# Reading a Three-Helix Binder Against a Ryr-Domain Protein, One Mutation at a Time

The target is the Ryanodine receptor Ryr domain-containing protein from an unclassified Yonginvirus; the sequence shown may be one domain of it. Ryr domains take their name from ryanodine receptors, the calcium-release channels of animal cells.

Target sequence: MKVHKLPEPLMHLILMSAGKVLSESADMNHMLDKADQLMNHEFRDFAQVDDYRGIAFLCHEVNRAYCEALGDTSQPKWDDAPLWQVQSALKGVELHMSGDFPPSASHESWMKEKLDTGWVYGEVKDPEAKTHPCLVPFDQLPPEQKVKDFLFRAVVHAFK

The starting design is a 63-residue minibinder.

Starting binder sequence: QSEKKREAMRAILEILFRLFPVNPKAFARSAVELAEVFGDPEFSETLFNLAVLFRIEEAEEEE

Co-folded model of the target and the binder:
């Protein structure tokens, strides 16, 4: 078992808590199998990242996976991401590696850049009209959007 | 309906489990912060319990 560094009762509590929130399973064995797969295979790859570009890659892919879980498949894979998106991720990594900043800091920097280049609030993201629905103060973002910035920082902080 | 909210909470749990092996200390902090974002009592309780358990393990391993 690749999770030997956690006491088994603690692992059991984590799996029960996950099942409770997900509302997916009444079967304990199914929940244990699912969590084992997630913890033993995919998390090992995170432990091998040790530079800012690798951290930025993981931040991007975590955000893409989160967006896809919510039905948004519009994010490109890292290798297909445009330069501005790669550079934005690198800037965010550099920021959160340099100190203990709030998750809103990335949103505020992004928003300032958009406003400075003519973007405004609009219900629909439209690059031709330069409208974006997230051009609001961080506190006014829907919780599921605020999570993106918390997750970004969480990934960076895992490598501090 | 809360379907989008539940999908977000599910994704967060999967991501947090992926971060645990990298840095358990950072996992505990992230769980507490994410619980505060939603304000959902059941989700907050779940994340808080996870954070407490990992902080206990963290404290036993430090120094």
């Amino acid at each position: 078992m690749k999770v030997h560094k956690l006491p088994e009762p603690l692992m059991h509590l984590i799996l029960m808590s996950a099942g409770k929130v997900l509302s997916e399973s009444a079967d304990m064995n199914h929940m244990l199998d699912k969590a084992d797969q997630l913890m033993n295979h995919e998390f090992r790859d995170f432990a091998q990242v040790d530079d800012y570009r690798g951290i930025a890659f993981l931040c991007h892919e975590v955000n893409r996976a989160y967006c896809e879980a919510l039905g948004d498949t519009s994010q490109p894979k890292w290798d297909d991401a445009p330069l501005w998106q790669v550079q934005s991720a690198l800037k965010g990594v550099e920021l959160h590696m340099s100190g203990d900043f709030p998750p809103s800091a990335s949103h505020e920097s992004w928003m300032k850049e958009k406003l400075d280049t003519g973007w405004v609030y609009g219900e629909v993201k439209d690059p031709e009209a330069k409208t974006h629905p997230c051009l609001v103060p961080f506190d006014q973002l829907p919780p599921e959007q605020k999570v993106k910035d918390f997750l970004f920082r969480a990934v960076v902080h895992a490598f501090k | 309906q809360s379907e989008k909210k539940r999908e977000a909470m599910r994704a967060i749990l999967e991501i947090l489990f992926r971060l645990f092996p990298v840095n358990p200390k950072a996992f505990a902090r992230s769980a507490v912060e994410l619980a505060e974002v939603f304000g959902d009592p059941e989700f907050s309780e779940t994340l808080f319990n996870l954070a407490v358990l990992f902080r206990i393990e963290e404290a036993e391993e430090e120094e």

The starting binder has three helices. On helix 1, Ala11, Ile12 and Ile15 face the target's Tyr66, while Leu19 and Val22 reach toward the target's Ala154, Val155, Ala158 and Phe159. Helix 2 adds Leu34 against the target's Val147, Phe150 and Leu151. It also carries two salt bridges, from Arg29 to the target's Asp100 and from Glu33 to the target's Arg153. Helix 3 contributes Leu50 and Leu53, near the target's Ile14 and Leu10.

Every structure and every verdict below comes from computed prediction; nothing here was measured in a laboratory. Each mutant is compared with the parent, meaning the best design so far.

## 1. F17A

Q: Phe17 sits on helix 1 of the binder. Does the F17A mutant represent an improvement in binding to the target?

A: No; predicted binding is neither better nor worse, and the parent stays. Phe17 lies against the target's Ile14 and Ala18, whereas Ala17 makes only light contact with the target's Leu6 and Met11. The pose shifts, and the binder's Leu13 now meets the target's Ala18. That new contact may offset the loss of the large aromatic ring.

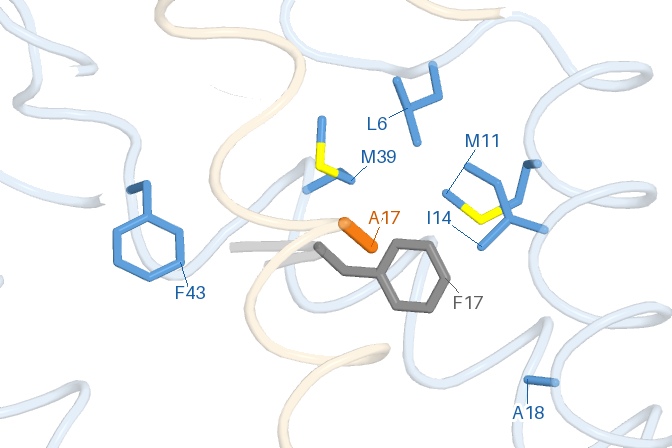
Close-up of F17A, with the old side chain in gray, the new one in orange and the target's residues, including Ile14 and Ala18, in blue. Only one of the repeated predictions is pictured each time, with dashes for its possible hydrogen bonds; the text counts only contacts that most of the models share.

## 2. R18L

Q: Arg18 is the next residue along helix 1. Is R18L deleterious to binding of the target?

A: No, it is predicted to be neutral, so the parent is unchanged. Arg18 has no lasting contact in the parent, while Leu18 rests against the target's Leu38. The pose shifts too: the binder's Phe17 meets the target's Leu15, Pro24 meets the target's His4, and Pro21 forms a backbone-to-backbone hydrogen bond with that same His4. Leucine suits a nonpolar neighbor, but the added contacts bring no predicted gain, and they don't show why.

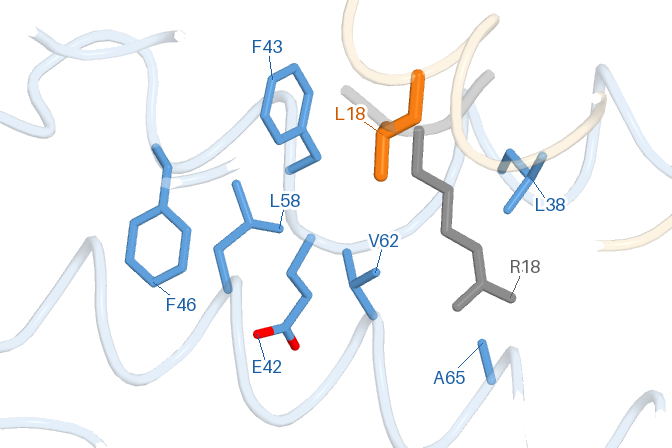
Close-up of R18L, with the target's Leu38 and Phe46 among the residues drawn.

## 3. M9Y

Q: Met9 is on helix 1, with no lasting target contact in the parent. Does M9Y sacrifice binding strength?

A: No, predicted strength is preserved, and the parent stays. Tyr9 only grazes the target's Leu22. The pose shifts, bringing the binder's Phe17 to the target's Leu15 and both Pro21 and Pro24 to the target's His4. The larger aromatic side chain seems to be tolerated here without finding much to hold.

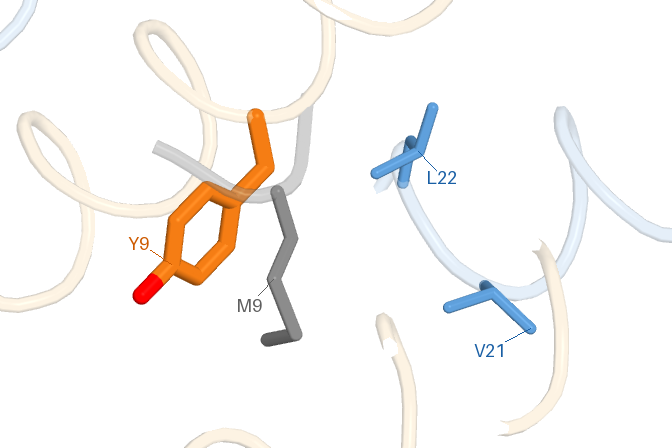
Close-up of M9Y beside the target's Val21 and Leu22.

## 4. L34K

Q: Leu34 sits on helix 2, facing the target. What does L34K do to the strength of the complex?

A: It is predicted to weaken it, so the parent stays. Leu34 nestles against the target's Val147, Phe150 and Leu151. With Lys34, the prediction no longer settles on a reliable way for the two proteins to dock. A likely reason is that a charged lysine is a poor match for three nonpolar neighbors.

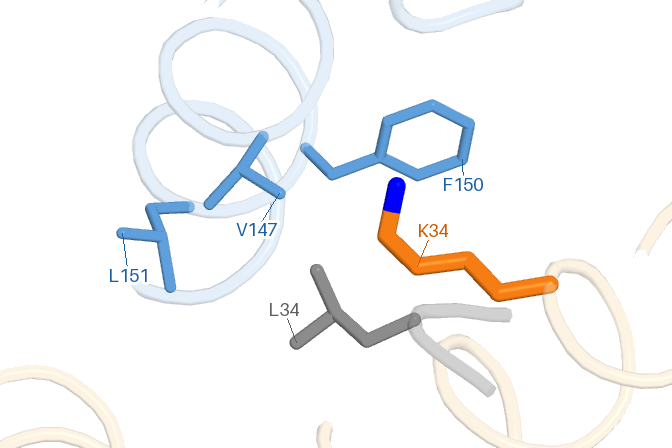
L34K laid onto the earlier design's pose, near the target's Val147, Phe150 and Leu151.

## 5. F20L

Q: Phe20 lies on helix 1 and has no lasting target contact in the parent. Does the F20L mutant gain or lose affinity for the target?

A: It is predicted to gain affinity, and F20L becomes part of the new parent. Leu20 sits against the target's Leu6. The pose shifts, and the side chain of the binder's Arg6 forms a hydrogen bond to the backbone of the target's Leu22. The smaller leucine, still nonpolar, may suit this spot better than the bulky ring.

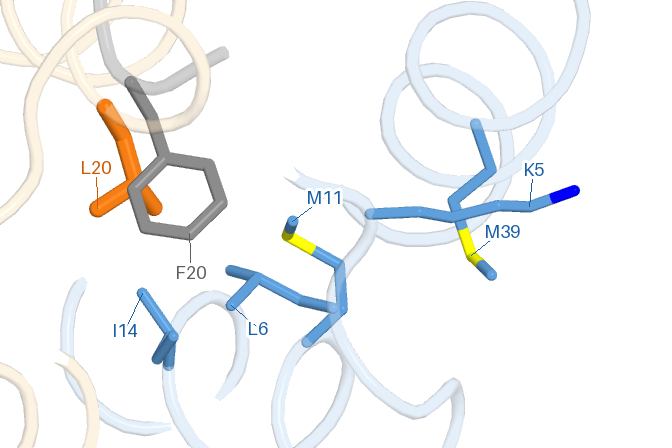
Close-up of F20L, with the target's Leu6 and Ile14 among the residues drawn.

## 6. M9A

Q: In the new parent, Met9 touches the target's Val21. Should M9A be considered a gain-of-binding mutation?

A: No, it is predicted to lose binding, and the parent stays. Ala9 has no lasting target contact. The binder's Arg10 picks up the target's Asp27 and Met31, and Glu14 also reaches Met31, yet these gains don't rescue the mutant. Alanine is probably too short to replace methionine's nonpolar contact, whereas the larger tyrosine was tolerated here in an earlier parent.

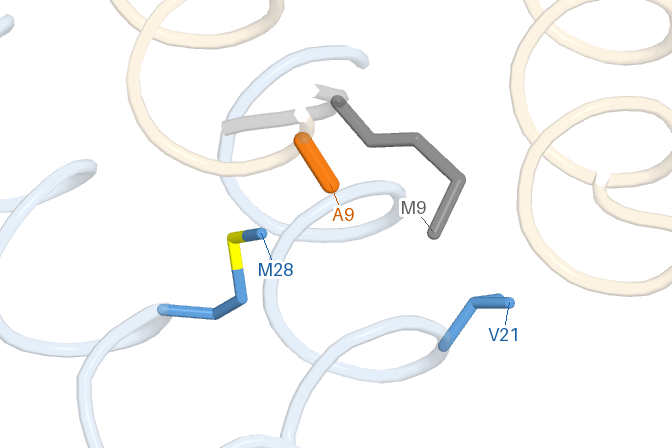
Close-up of M9A near the target's Val21 and Met28.

## 7. K5Q

Q: Lys5 is near the start of helix 1, without a lasting target contact. Does the K5Q mutant represent an improvement in binding to the target?

A: Yes, a predicted improvement, and K5Q joins F20L in the parent. Gln5 itself makes only slight contact with the target's Pro143 and Glu144. The pose shifts, and the binder's Ala8 now meets the target's Tyr66, Leu70 and Glu144. In exchange, Arg6 loses its hydrogen bond to Leu22, and Ile15 loses the target's Val62 and Leu151. The new glutamine touches so little that its own contacts don't explain the gain.

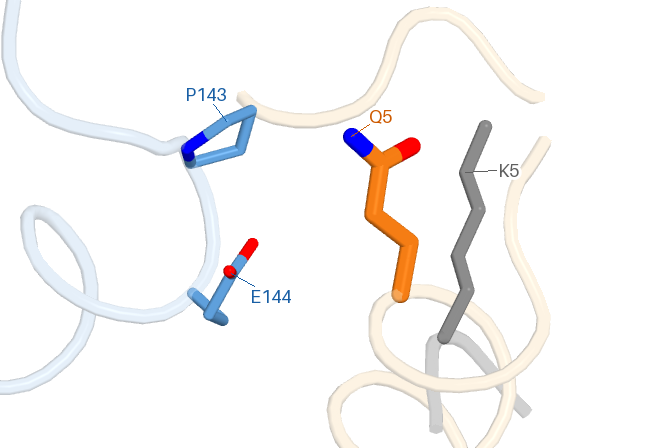
Close-up of K5Q beside the target's Pro143 and Glu144.

## 8. A26V

Q: Ala26 is on helix 2, against the target's Ala158. Is A26V deleterious to binding of the target?

A: No; it is predicted to be advantageous, and it is carried forward with F20L and K5Q. Val26 keeps Ala158 and adds the target's Ala154 and His157. Elsewhere, the binder's Lys4 reaches the target's Leu70, and Ile15 regains Val62 and Leu151. Ala8, Glu14 and Phe17 each give up one contact. The larger nonpolar side chain probably covers more of the target's surface than alanine could.

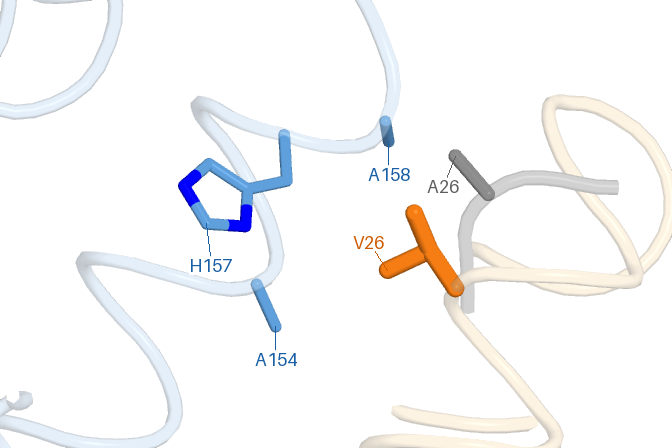
Close-up of A26V against the target's Ala154, His157 and Ala158.

## 9. I15M

Q: Ile15 sits on helix 1, against the target's Val62, Tyr66 and Leu151. Does I15M sacrifice binding strength?

A: Yes, a large share of predicted strength is sacrificed, and the parent stays. Met15 keeps Val62 and Leu151 but trades Tyr66 for the target's Ala65. The binder's Lys4, Ala8 and Leu13 also lose contacts, while Met9 and Pro24 gain some. Both side chains are nonpolar, so the difference may lie in shape: methionine is longer and more flexible.

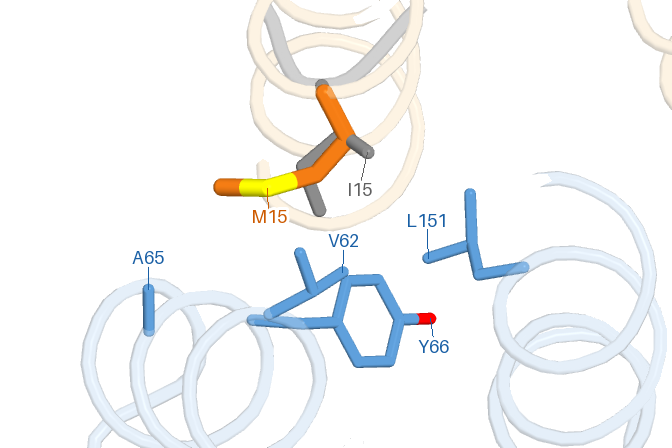
Close-up of I15M among the target's Val62, Ala65, Tyr66 and Leu151.

## 10. F17A

Q: The same mutation returns in a different parent, where Phe17 touches the target's Ala18 and Leu38. What does F17A now do to the strength of the complex?

A: It is predicted to weaken it, and the parent stays. Ala17 keeps no lasting target contact. The pose shifts, and the binder's Leu13 loses the target's Val21 while Leu19 loses Ala154 and Val155. In the first test, Leu13 gained a contact as the ring disappeared; here there is no such compensation, which may be why losing the large side chain now costs more.

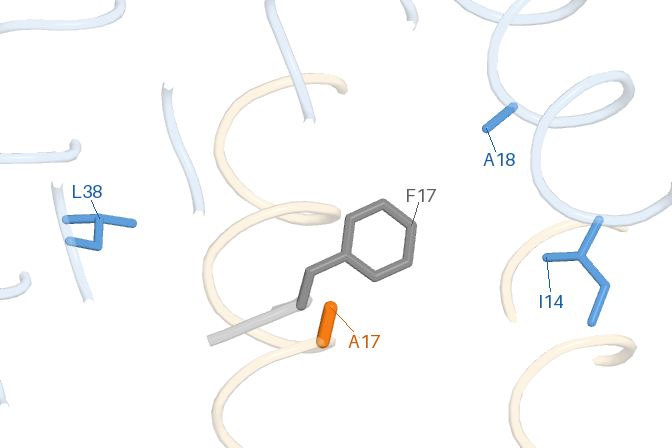
Close-up of F17A in the later parent, near the target's Ile14, Ala18 and Leu38.

## 11. A28F

Q: Ala28 is on helix 2 and has no lasting target contact. Does the A28F mutant gain or lose affinity for the target?

A: It is predicted to lose affinity, by a wide margin, so the parent stays. Phe28 doesn't touch the target either. The binder's Phe38 loses the target's Glu144, while Val37 gains Lys146 and Pro21 gains a backbone-to-backbone hydrogen bond with His4. These changes don't explain so large a drop.

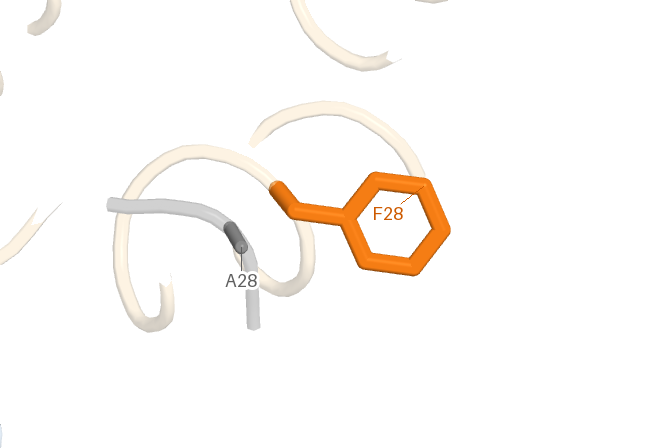
Close-up of A28F, where no target residue is close enough to be drawn.

## 12. F43T

Q: Phe43 sits on helix 3, against the target's Val21. Should F43T be considered a gain-of-binding mutation?

A: No, it is predicted to lose binding heavily, and the parent stays. Thr43 has no lasting target contact. The binder's Lys4 loses Leu70, Phe38 loses Glu144, and the side chain of Asn23 loses its hydrogen bond to the backbone of the target's Ala158. Threonine is smaller and more polar than phenylalanine, so it is likely a weaker partner for Val21.

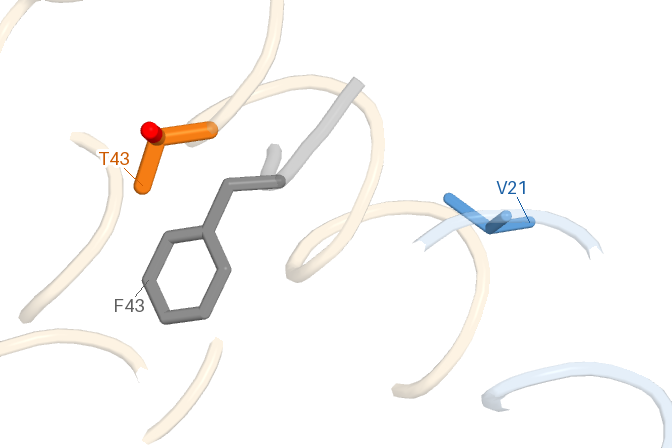
Close-up of F43T beside the target's Val21.

## 13. R10E

Q: Arg10 lies on helix 1, its side chain resting on the target's Leu22. Does the R10E mutant represent an improvement in binding to the target?

A: No, a severe predicted regression, and the parent stays. Glu10 has no lasting target contact, and the pose shifts. The binder's Leu13 loses Val21, Phe38 loses Glu144, and Glu14 loses its salt bridge with the target's Lys34. Glutamate is shorter than arginine and carries the opposite charge, and either difference could contribute.

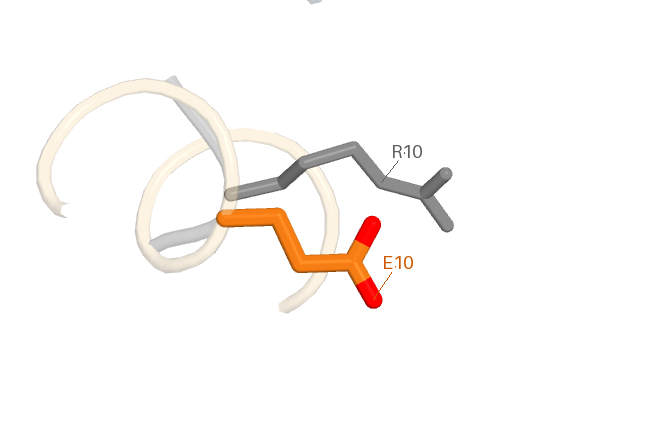
R10E with the old binder laid onto the new pose, where no target residue is close enough to be drawn.

## 14. V22I

Q: Val22 is near the end of helix 1, touching the target's Phe46, Ala158 and Phe159. Is V22I deleterious to binding of the target?

A: Yes, strongly deleterious by prediction, and the parent stays. Ile22 keeps Ala158 and Phe159 but loses Phe46. The binder's Glu14 also loses its salt bridge with Lys34, and Phe38 loses Glu144. The extra carbon may simply be too much for a snug site.

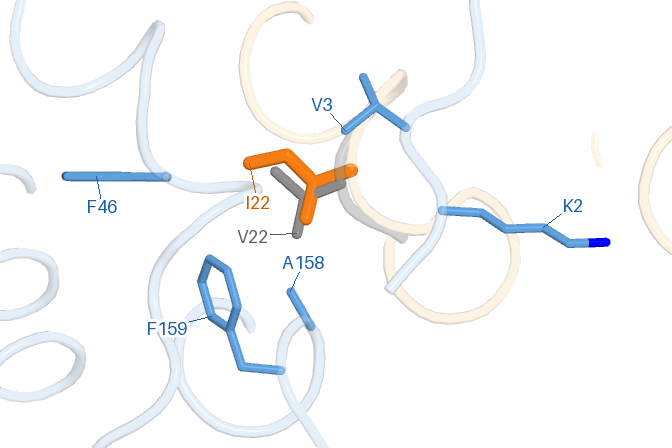
Close-up of V22I, with the target's Phe46, Ala158 and Phe159 among the residues drawn.

## 15. S44A

Q: Ser44 is on helix 3, away from any lasting target contact. Does S44A sacrifice binding strength?

A: Yes, much of the predicted strength is sacrificed, and the parent stays. Ala44 doesn't touch the target either. The binder's Lys4 loses Leu70 and Val37 gains Lys146, a modest exchange that leaves the size of the drop unexplained.

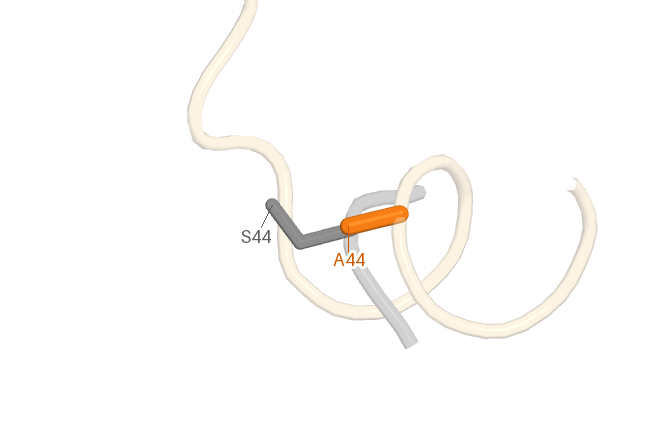
Close-up of S44A, where no target residue is close enough to be drawn.

## 16. A8V

Q: Ala8 sits on helix 1, against the target's Tyr66 and Leu70. What does A8V do to the strength of the complex?

A: It is predicted to weaken it greatly, so the parent stays. Val8 keeps both neighbors. Around it, however, Ala11 loses Tyr66, and Phe38 loses Pro143 and Glu144. Ile12 gains Tyr66, and Arg6 gains a hydrogen bond to the target's Ser23. The bulkier valine may crowd a spot that alanine fits.

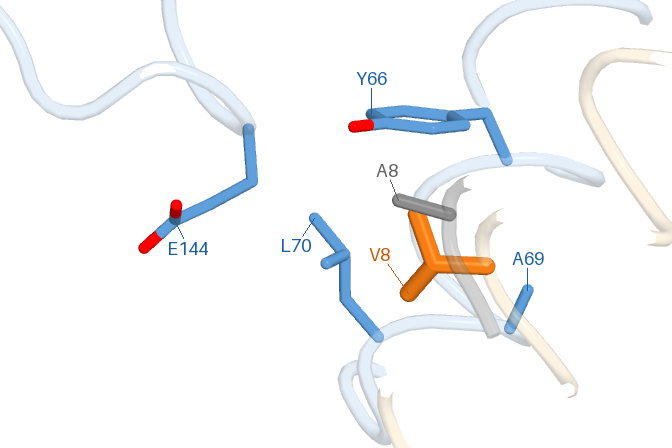
Close-up of A8V, with the target's Tyr66, Leu70 and Glu144 among the residues drawn.

## 17. P21I

Q: Pro21 is near the end of helix 1, beside the target's Met39 and Phe43. Does the P21I mutant gain or lose affinity for the target?

A: It is predicted to lose a great deal of affinity, and the parent stays. Ile21 keeps Phe43 and swaps Met39 for Leu38. The binder's Ile12 gains Tyr66, and Phe17 gains the target's Leu15 and Met31. On contacts alone the mutant looks no poorer, so they don't account for the result.

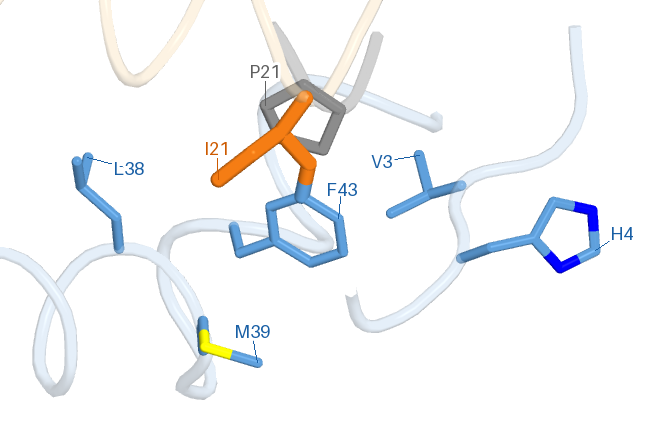
Close-up of P21I, with the target's Leu38, Met39 and Phe43 among the residues drawn.

## 18. V37A

Q: Val37 lies on helix 2, against the target's Pro143. Should V37A be considered a gain-of-binding mutation?

A: No, it is predicted to lose binding severely, and the parent stays. Ala37 touches Phe150 instead of Pro143. The binder's Leu34 gains Leu151, but Leu13 loses Val21 and Phe38 loses Pro143. Alanine's smaller nonpolar surface probably gives less cover at this edge.

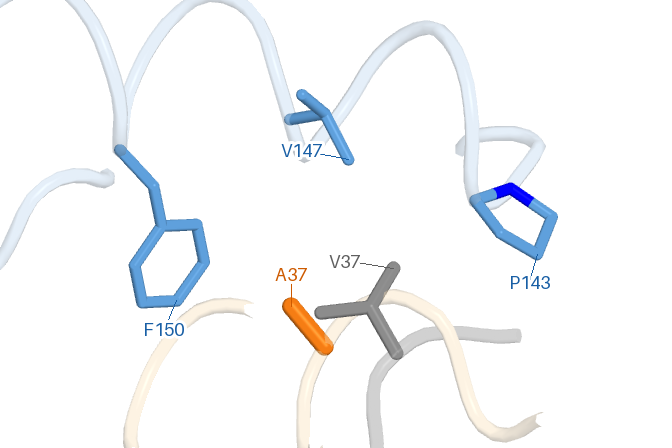
Close-up of V37A near the target's Pro143, Val147 and Phe150.

## The best design

The best design carries F20L, K5Q and A26V, and it is predicted to bind far better than the starting binder.

Final binder sequence: QSEKQREAMRAILEILFRLLPVNPKVFARSAVELAEVFGDPEFSETLFNLAVLFRIEEAEEEE

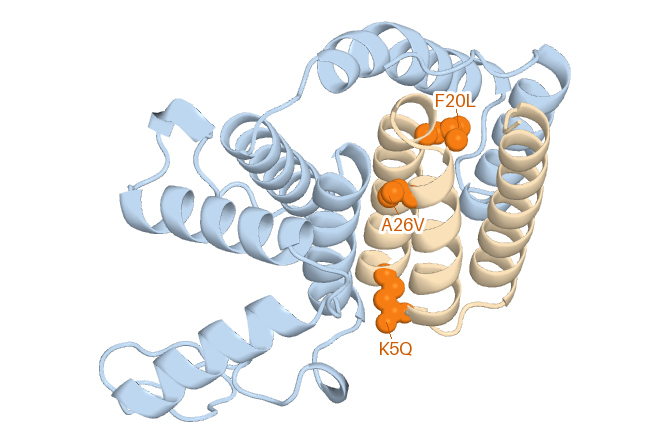
The whole final complex, with the target in pale blue, the binder in pale orange and the side chains that differ from the start as orange spheres.

Of the three mutations, Val26 has the clearest role, against the target's Ala154, His157 and Ala158. Leu20 and Gln5 have no lasting target contact in the final model, so their benefit is harder to trace.

## What this target wants from a binder

The predictions favor a mostly nonpolar face on helix 1. Ile15 belongs against the target's Val62, Tyr66 and Leu151, and Val22 against Phe46, Ala158 and Phe159; even their close relatives methionine and isoleucine fare far worse. Position 8 favors small alanine over valine. Position 17 favors phenylalanine in the later parent, though alanine made no difference in the first. Position 9 accepts methionine or tyrosine, each tested against a different alternative, but alanine is predicted to cost binding.

On helix 2, the predictions favor nonpolar side chains at 26, 34 and 37: valine over alanine at 26 and 37, and leucine over lysine at 34. On helix 3, Phe43 is favored over threonine beside the target's Val21.

Charge has its place around this nonpolar core. In the final model Arg29 pairs with the target's Asp100, Glu33 with Arg153, and Glu14 with Lys34. None of these three was mutated, so their individual worth is untested. Arg10 was, and reversing its charge is predicted to be costly.

The predictions advise against a charge facing Val147, Phe150 and Leu151, against trimming side chains that cover the target, and against assuming that bigger is better. They also favor leaving Ala28, Ser44 and Pro21 alone, although the contacts don't reveal why.